Q: The target is a FimD/PapC C-terminal domain-containing protein from Enterobacterales.

Target sequence: MPDNAEAVQSTQYATLTEGAIGYRKFNVIEGQKILATITLADNSYPPFGASVTNKSNKEVGIVSDKGFVYLAGINPLESLDVLWGDDTRCHIQLPEKIDGTMANVMLLPCK

Starting nanobody sequence: EVQLVESGGGLVQAGGSLRLSCVASGITVSRSPLAWYRQPPGNERDWVATIFLEYISYADSVKGRFTVSRDNAKNTLYLQMNSLEPEDTATYYCWDYRDKIWGQGTLVTVSS

Computed backbone of the complex, before any changes:
Amino acid sequence: MPDNAEAVQSTQYATLTEGAIGYRKFNVIEGQKILATITLADNSYPPFGASVTNKSNKEVGIVSDKGFVYLAGINPLESLDVLWGDDTRCHIQLPEKIDGTMANVMLLPCK
Amino acid sequence: EVQLVESGGGLVQAGGSLRLSCVASGITVSRSPLAWYRQPPGNERDWVATIFLEYISYADSVKGRFTVSRDNAKNTLYLQMNSLEPEDTATYYCWDYRDKIWGQGTLVTVSS
């Protein structure tokens, strides 16, 4: 059973049943957080309020002015959907390396 | 025209506190992705913290000591610096990610 995010006080929870077996430690990894700019194929931006969702249909960000978005709960190599008007409009392929500090803005083309 | 003007720097003893201000014009601080950077003497600019909407991220070296906040009515970004150390000595800048504009900086000197 996967833990939900609130259950991942992971290092404190151990089911100790027998010496070598029965303990399973689930490290809940809060996804990474980035500041990004989303661009469309024509070099325009998604409209203000466009939703960004992962493949589990969880909203990981909402687009602001000029394509700027804070994305949270994302993982490397993950594919994201960008939606407005209740339609999926394009997709983002996240790279293998993600800087989770918000120090830099990632440029994310949406195709 | 976007402008960012930092103030509040000065000389402070180690362990002390300062609050820096960055007054913005031409942008709305509450909706803009902004950061604090610092440049120690003779060194490159180092990232300190970023704020965008309700989200804030800090460099490890300042976590727990520095706090970013905003006053939307004054269109001003703040950096509250507590438990200052000599290595915090630097010129502090605010940065606008969207327009790629730096402020002029405010000097903080932390004496031992």

A: All the structures and outcomes that follow are computed predictions, unverified by measurement.

Q: Numbering each chain sequentially, is the nanobody's p.Ile56Thr mutant a poorer binder than the starting design?

A: No, it is predicted to be a better binder, and it becomes the incumbent. Neither isoleucine nor the smaller, polar threonine makes a lasting target contact from this CDR2 position. The nanobody shifts on the target, so the effect may be indirect, but the contacts do not explain it.

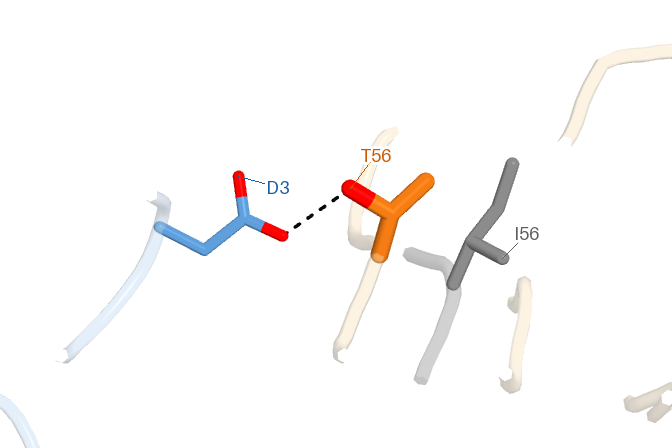
The p.Ile56Thr site, with the old side chain in gray, the new one in orange and target Asp3 in blue. Each close-up shows one of several predicted models, with close polar atoms joined by dashes; the text follows the consensus of the predictions, so the two can differ.

Q: Would you expect p.Glu54Asp + p.Thr56Ile + p.Arg98Gln to help this binder engage the target?

A: No, it should greatly hinder engagement. In the incumbent, CDR2 residues Glu54 and Thr56 have no stable target contacts, while Arg98 in CDR3 rests against target Lys66 and Phe68. The mutant cannot be placed reliably. It undoes the helpful mutation at 56, but how the three changes share the loss is unclear.

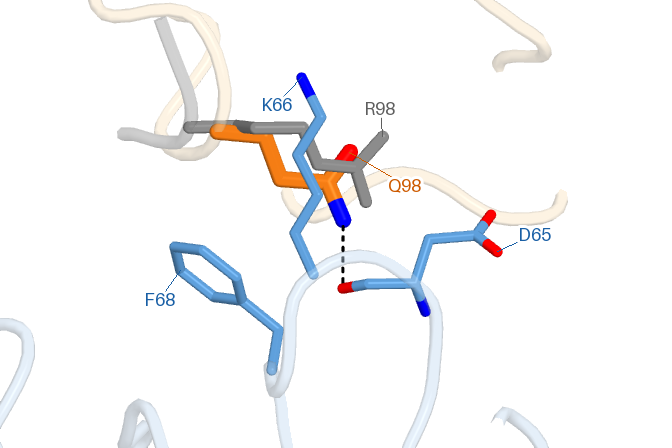
The p.Arg98Gln site with target Asp65, Lys66 and Phe68.

Q: How would you characterise the impact of p.Tyr55Leu on the bound state?

A: The modelled bound state is strongly destabilised. The binder's Tyr55, in CDR2, lies against target Tyr70 and Met102, and with leucine no convincing complex emerges. Leucine is hydrophobic but branched, which suggests that this patch prefers a flat aromatic face.

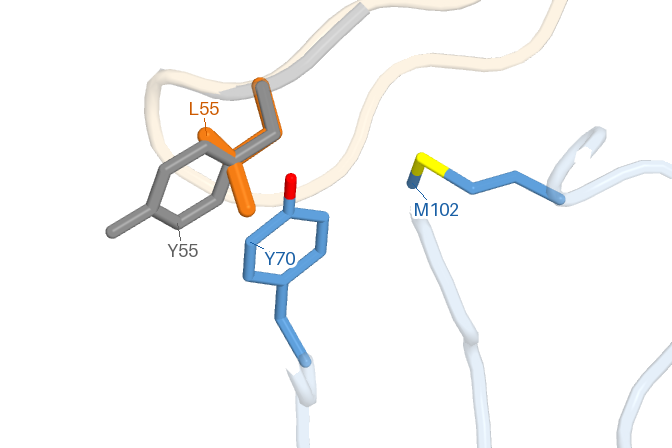
The p.Tyr55Leu mutant overlaid on the incumbent's pose, with target Tyr70 and Met102.

Q: Should I prioritize p.Tyr55Ser + p.Tyr97Phe + p.Asp99Thr when choosing which binders to make?

A: No, deprioritize it; predicted binding falls sharply. Binder Ser55 trades packing against target Tyr70 and Met102 for a hydrogen bond to Lys33. In CDR3, Phe97 keeps target Leu35, Ala103 and Val105 and adds Asn104, but loses Phe68 and the hydrogen bonds to the Met102 and Ala103 backbone. Thr99 gives up a faint contact with target Lys66.

The nanobody also moves: its Phe52 leaves target Phe68 and Val69, and its Ser57 packs against Thr101 instead of Met102. Losing the ring at 55 is a plausible cause, though it is not isolated here.

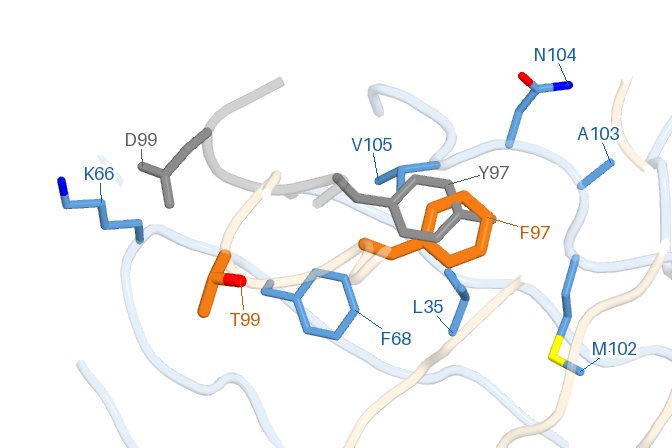
The p.Tyr97Phe + p.Asp99Thr sites with target Leu35, Lys66, Phe68 and Met102 through Val105.

Q: Estimate whether p.Tyr55Arg improves, impairs, or maintains binding.

A: It is expected to impair binding. Binder Arg55 still lies against target Tyr70 but loses Met102. Its flat guanidinium group may partly stand in for a ring, which would fit a milder penalty than leucine's.

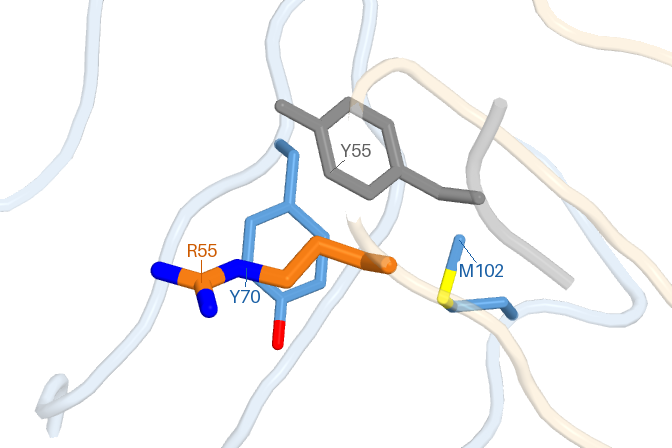
The p.Tyr55Arg site with target Tyr70 and Met102.

Q: If p.Arg98Phe were adopted, would it be worth keeping for binding purposes?

A: No, predicted binding declines steeply. The incumbent's Arg98 leans on target Lys66 and Phe68, whereas the mutant has no dependable placement. Despite the aromatic neighbour, this site may suit a flexible chain with a polar tip better than a rigid ring.

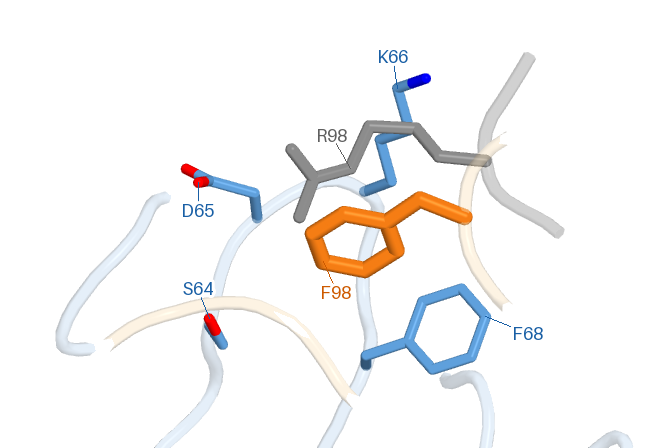
The p.Arg98Phe site with target Ser64, Asp65, Lys66 and Phe68.

Q: Is the p.Tyr55Pro mutant a poorer binder than the incumbent?

A: Yes, it is predicted to be a far poorer binder. Proline removes the ring that meets target Tyr70 and Met102, and the bound arrangement becomes uncertain. It also restricts the backbone, so it may distort CDR2.

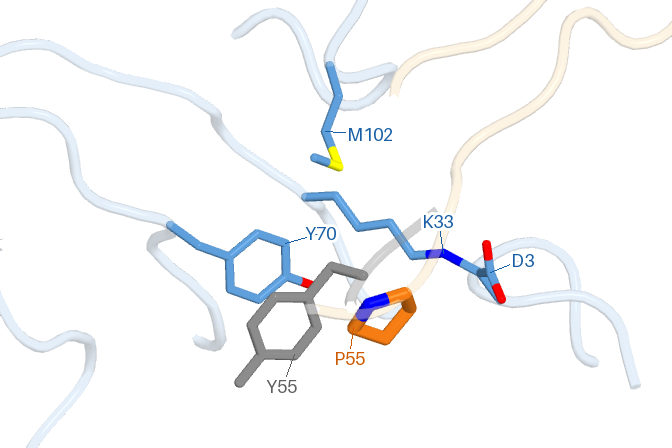
The p.Tyr55Pro mutant overlaid on the incumbent's pose, with target Asp3, Lys33, Tyr70 and Met102.

Q: Would you expect p.Tyr97Glu to help this binder engage the target?

A: No, it should severely hinder engagement. Binder Tyr97 sits among target Leu35, Phe68, Ala103 and Val105 and hydrogen-bonds to the backbone of Met102 and Ala103. Glutamate yields no credible complex, probably because burying a charge in this nonpolar patch is costly.

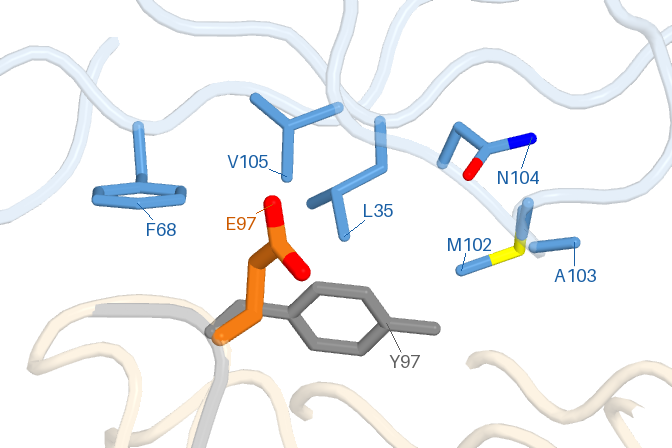
The p.Tyr97Glu mutant overlaid on the incumbent's pose, with target Leu35, Phe68 and Met102 through Val105.

Q: How would you characterise the impact of p.Arg31Glu on the bound state?

A: The computed bound state is destabilised. Arg31, in the binder's CDR1, forms a salt bridge with target Asp65. Glu31 makes no lasting contact, and the nanobody shifts. Reversing the charge plausibly turns an attraction into a repulsion, so this does not show that the salt bridge itself is required.

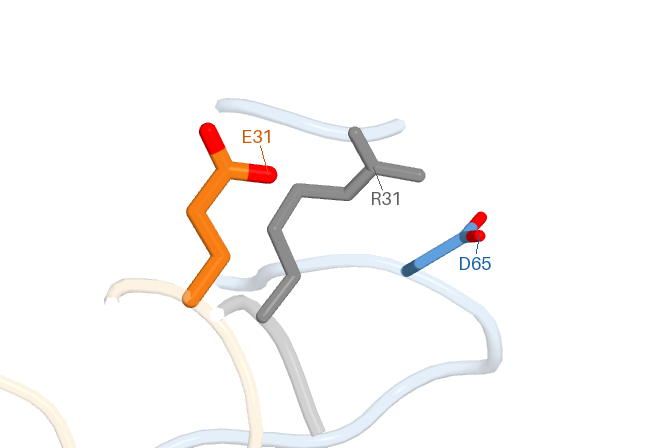
The p.Arg31Glu site with target Asp65.

Q: Should I prioritize p.Ser57Pro when choosing which binders to make?

A: No, deprioritize it; expected binding falls a long way. The binder's Ser57, in CDR2, hydrogen-bonds to the backbone of target Thr101 and touches Met102. The mutant has no trustworthy placement. Proline's rigid ring and missing amide hydrogen may disturb the local backbone, which could matter more than losing serine's hydroxyl.

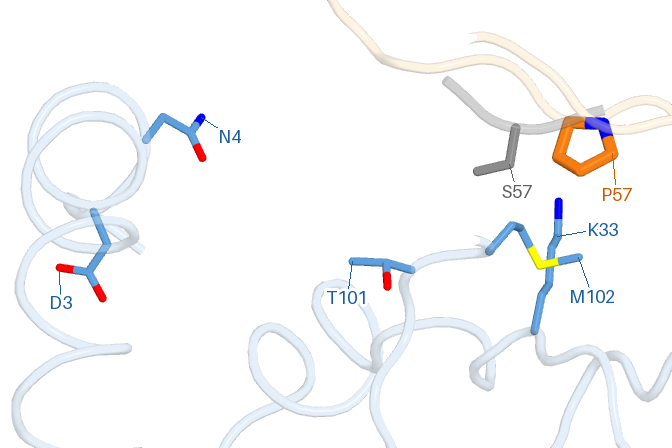
The p.Ser57Pro site with target Asp3, Asn4, Lys33, Thr101 and Met102.

Q: Estimate whether p.Thr50Ser + p.Tyr58His + p.Asp99Leu improves, impairs, or maintains binding.

A: It is predicted to impair binding greatly. The incumbent's Thr50, in CDR2, packs against target Met102 and hydrogen-bonds to its backbone, while Tyr58 and Asp99 only graze target Asp3 and Lys66, respectively. No reliable complex emerges for the mutant. Serine keeps threonine's hydroxyl but lacks its methyl, so lost packing is one possibility, though either other mutation could be responsible.

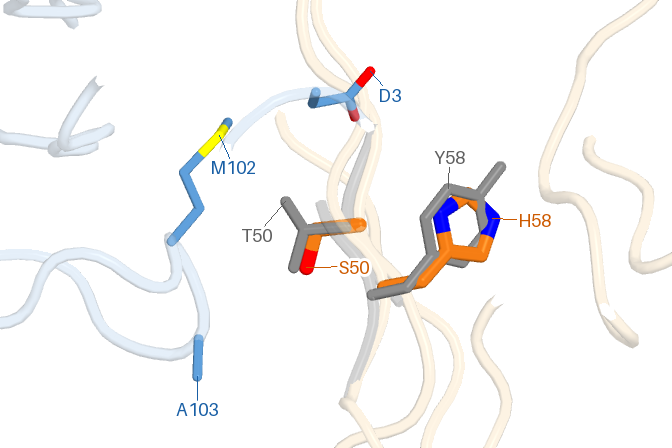
The p.Thr50Ser + p.Tyr58His sites overlaid on the incumbent's pose, with target Asp3, Met102 and Ala103.

Q: If p.Tyr55Phe + p.Ser57Gly + p.Tyr97Phe were adopted, would it be worth keeping?

A: Yes, predicted binding improves, and all three join Thr56 in the new incumbent. Each removes a hydroxyl from the binder. Phe55 keeps the packing against target Tyr70 and Met102. Gly57 loses serine's hydrogen bond and only brushes target Thr101 and Met102. Phe97 retains just target Val105, giving up its other packing and both backbone hydrogen bonds.

As the nanobody resettles, its framework Trp47 gains target Met102 and its Phe52 gains Ser64, while its framework Tyr37 loses a hydrogen bond to the Ala103 backbone. A better overall fit may outweigh the lost hydrogen bonds, but no single mutation can take the credit.

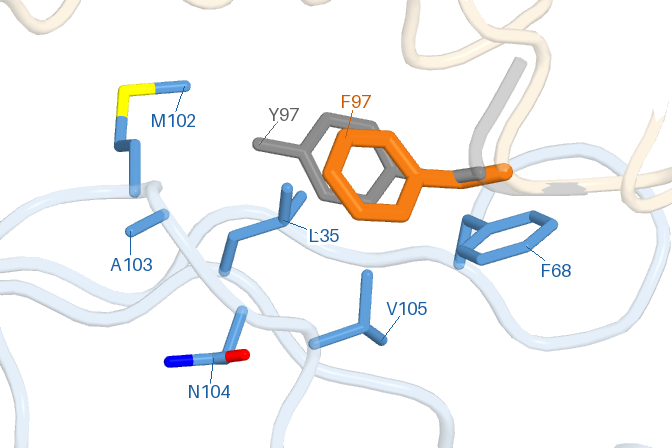
The p.Tyr97Phe site with target Leu35, Phe68 and Met102 through Val105.

Q: Is the p.Thr50Val mutant a poorer binder than the incumbent?

A: Yes, it is modelled as a much poorer binder. Valine is about the size of binder Thr50 but lacks a hydroxyl, and the mutant cannot be positioned with confidence. Such a close swap suggests that the hydrogen bond to the backbone of target Met102 is important.

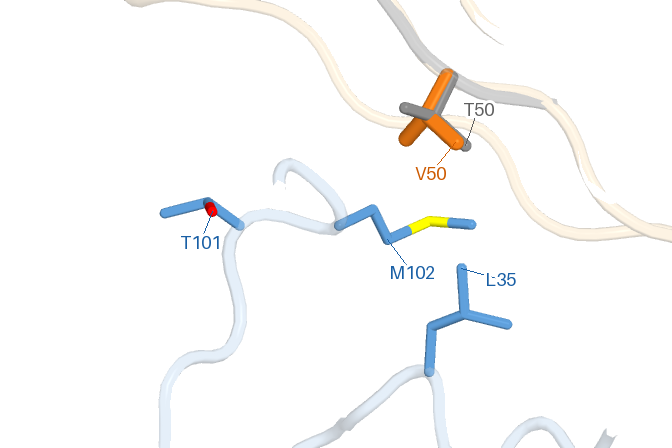
The p.Thr50Val mutant overlaid on the incumbent's pose, with target Leu35, Thr101 and Met102.

Q: Would you expect p.Arg98Gln alone to help this binder engage the target?

A: Yes, it should help, and this mutant becomes the incumbent. Binder Gln98 rests against target Lys66 and Phe68 just as arginine does, so the gain may come from removing a positive charge beside Lys66. The same mutation appears in the unfavourable combination with p.Glu54Asp + p.Thr56Ile, where its companions or the different background may mask its value.

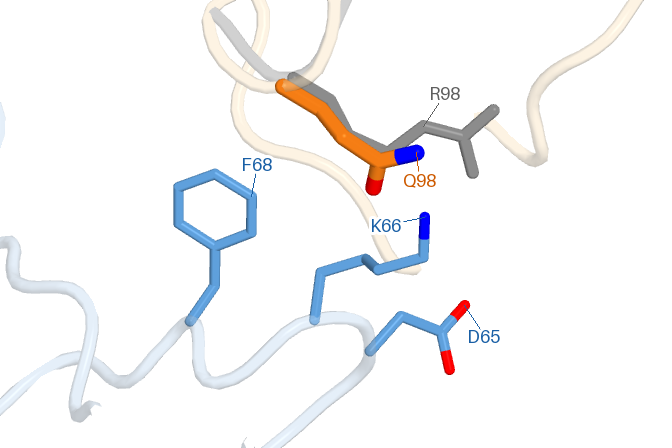
The p.Arg98Gln site with target Asp65, Lys66 and Phe68.

Q: How would you characterise the impact of p.Arg31Leu + p.Thr50His + p.Phe55Tyr on the bound state?

A: The predicted bound state is greatly destabilised. The incumbent's Arg31 now packs against target Phe48 and Asp65, forms the Asp65 salt bridge and hydrogen-bonds through its backbone to Ser64. Its Thr50 holds target Met102, and its Phe55 covers Tyr70 and Met102. The mutant has no clear placement. Since tyrosine at 55 is tolerated earlier, bulky histidine at the sensitive position 50 is a likelier culprit, though Leu31 may contribute.

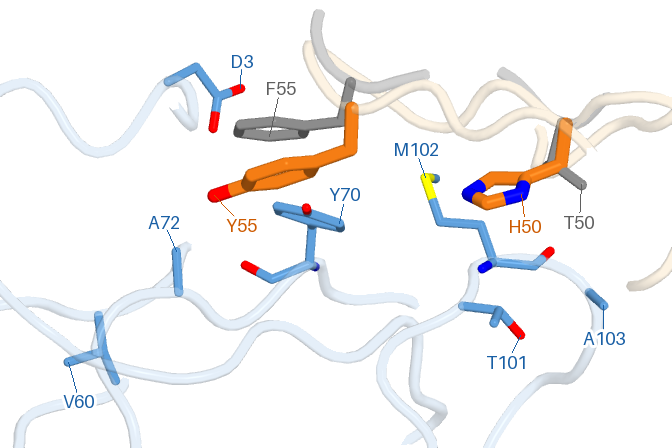
The p.Thr50His + p.Phe55Tyr sites overlaid on the incumbent's pose, with target residues including Tyr70, Thr101, Met102 and Ala103.

Q: Should I prioritize p.Phe55Val + p.Thr56Trp + p.Gln98Glu?

A: No, deprioritize it; computed binding falls sharply. Binder Val55 still meets target Tyr70 and Met102, and Trp56, like threonine, only skims Met102. Glu98 keeps target Lys66 and Phe68 and even adds a salt bridge to Lys66. These contacts do not explain the loss, although removing the ring at 55 fits the earlier pattern.

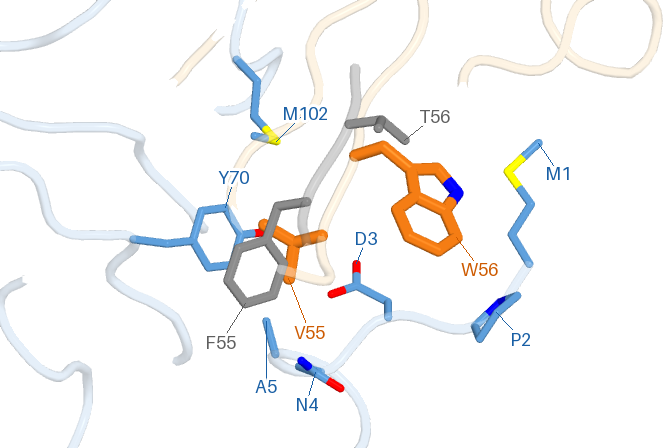
The p.Phe55Val + p.Thr56Trp sites with target Met1 through Ala5, Tyr70 and Met102.

Q: Estimate whether p.Thr50Phe + p.Glu54Asn + p.Phe97Ile improves, impairs, or maintains binding.

A: It is expected to impair binding severely. In the binder, a large ring replaces the threonine that hydrogen-bonds to target Met102, and a branched chain replaces the ring now lying on target Ala103 and Val105. Glu54 has no persistent contact to lose. No convincing complex results; position 50 is again suspect, but the effects cannot be separated.

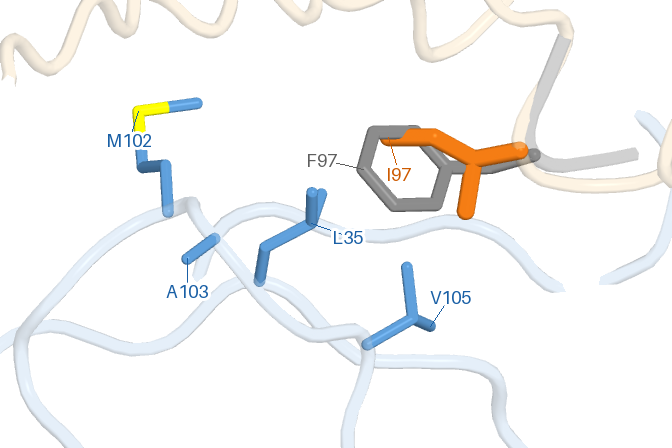
The p.Phe97Ile site overlaid on the incumbent's pose, with target Leu35, Met102, Ala103 and Val105.

Q: If p.Arg31Phe were adopted, would it be worth keeping for binding purposes?

A: Not especially; predicted binding barely changes, and the incumbent keeps Arg31. Binder Phe31 loses the salt bridge but preserves the packing against target Phe48 and Asp65 and the backbone hydrogen bond to Ser64. Those shared contacts appear sufficient without a positive charge.

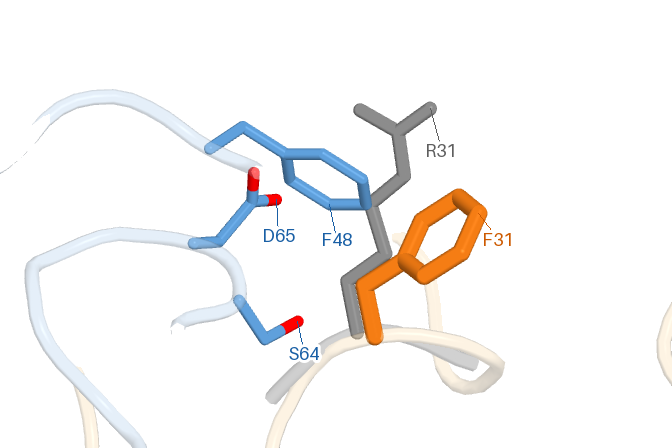
The p.Arg31Phe site with target Phe48, Ser64 and Asp65.

Q: Which design is best overall?

A: The one carrying p.Tyr55Phe + p.Ile56Thr + p.Ser57Gly + p.Tyr97Phe + p.Arg98Gln. It is predicted to bind far better than the starting nanobody, with a confidently modelled interface.

Final sequence: EVQLVESGGGLVQAGGSLRLSCVASGITVSRSPLAWYRQPPGNERDWVATIFLEFTGYADSVKGRFTVSRDNAKNTLYLQMNSLEPEDTATYYCWDFQDKIWGQGTLVTVSS

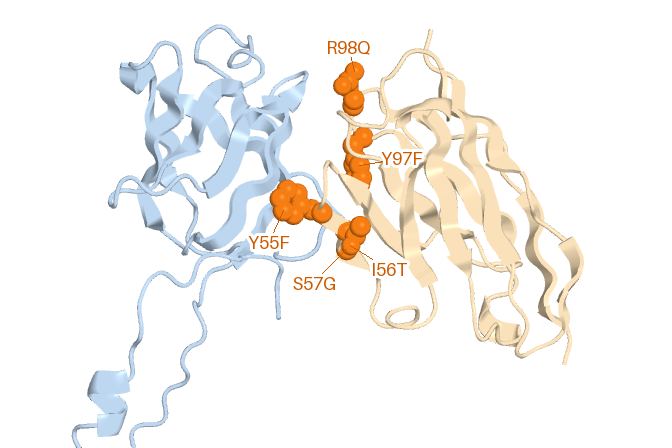
The whole final complex, with the target in pale blue, the binder in pale orange and the side chains that differ from the start as orange spheres.

Q: What does this target want from a binder?

A: The predictions favor a largely aromatic, nonpolar face. The binder's Phe52 covers target Leu35, Ser64, Phe68, Val69 and Tyr70 on the strands, and its Pro33 also meets Leu35 and Phe68. Its Trp47 lies along the target's loop from Thr101 to Ala103. These three are never mutated, so their importance is inferred from contacts alone.

Among the mutated binder positions, the predictions favor a ring at 55 against target Tyr70 and Met102, another at 97 against Ala103 and Val105, and threonine at 50 to hydrogen-bond with the Met102 backbone. Neutral glutamine suits 98, beside target Lys66 and Phe68, while 31 accepts arginine or phenylalanine. Binder Thr56 seems to help indirectly, and Gly57 is supported only alongside Phe55 and Phe97.

They disfavor glutamate at 31 or 97, proline at 57, non-aromatic residues at 55, phenylalanine at 98 and replacing Thr50. An extra salt bridge or hydrogen bond does not by itself promise better predicted binding.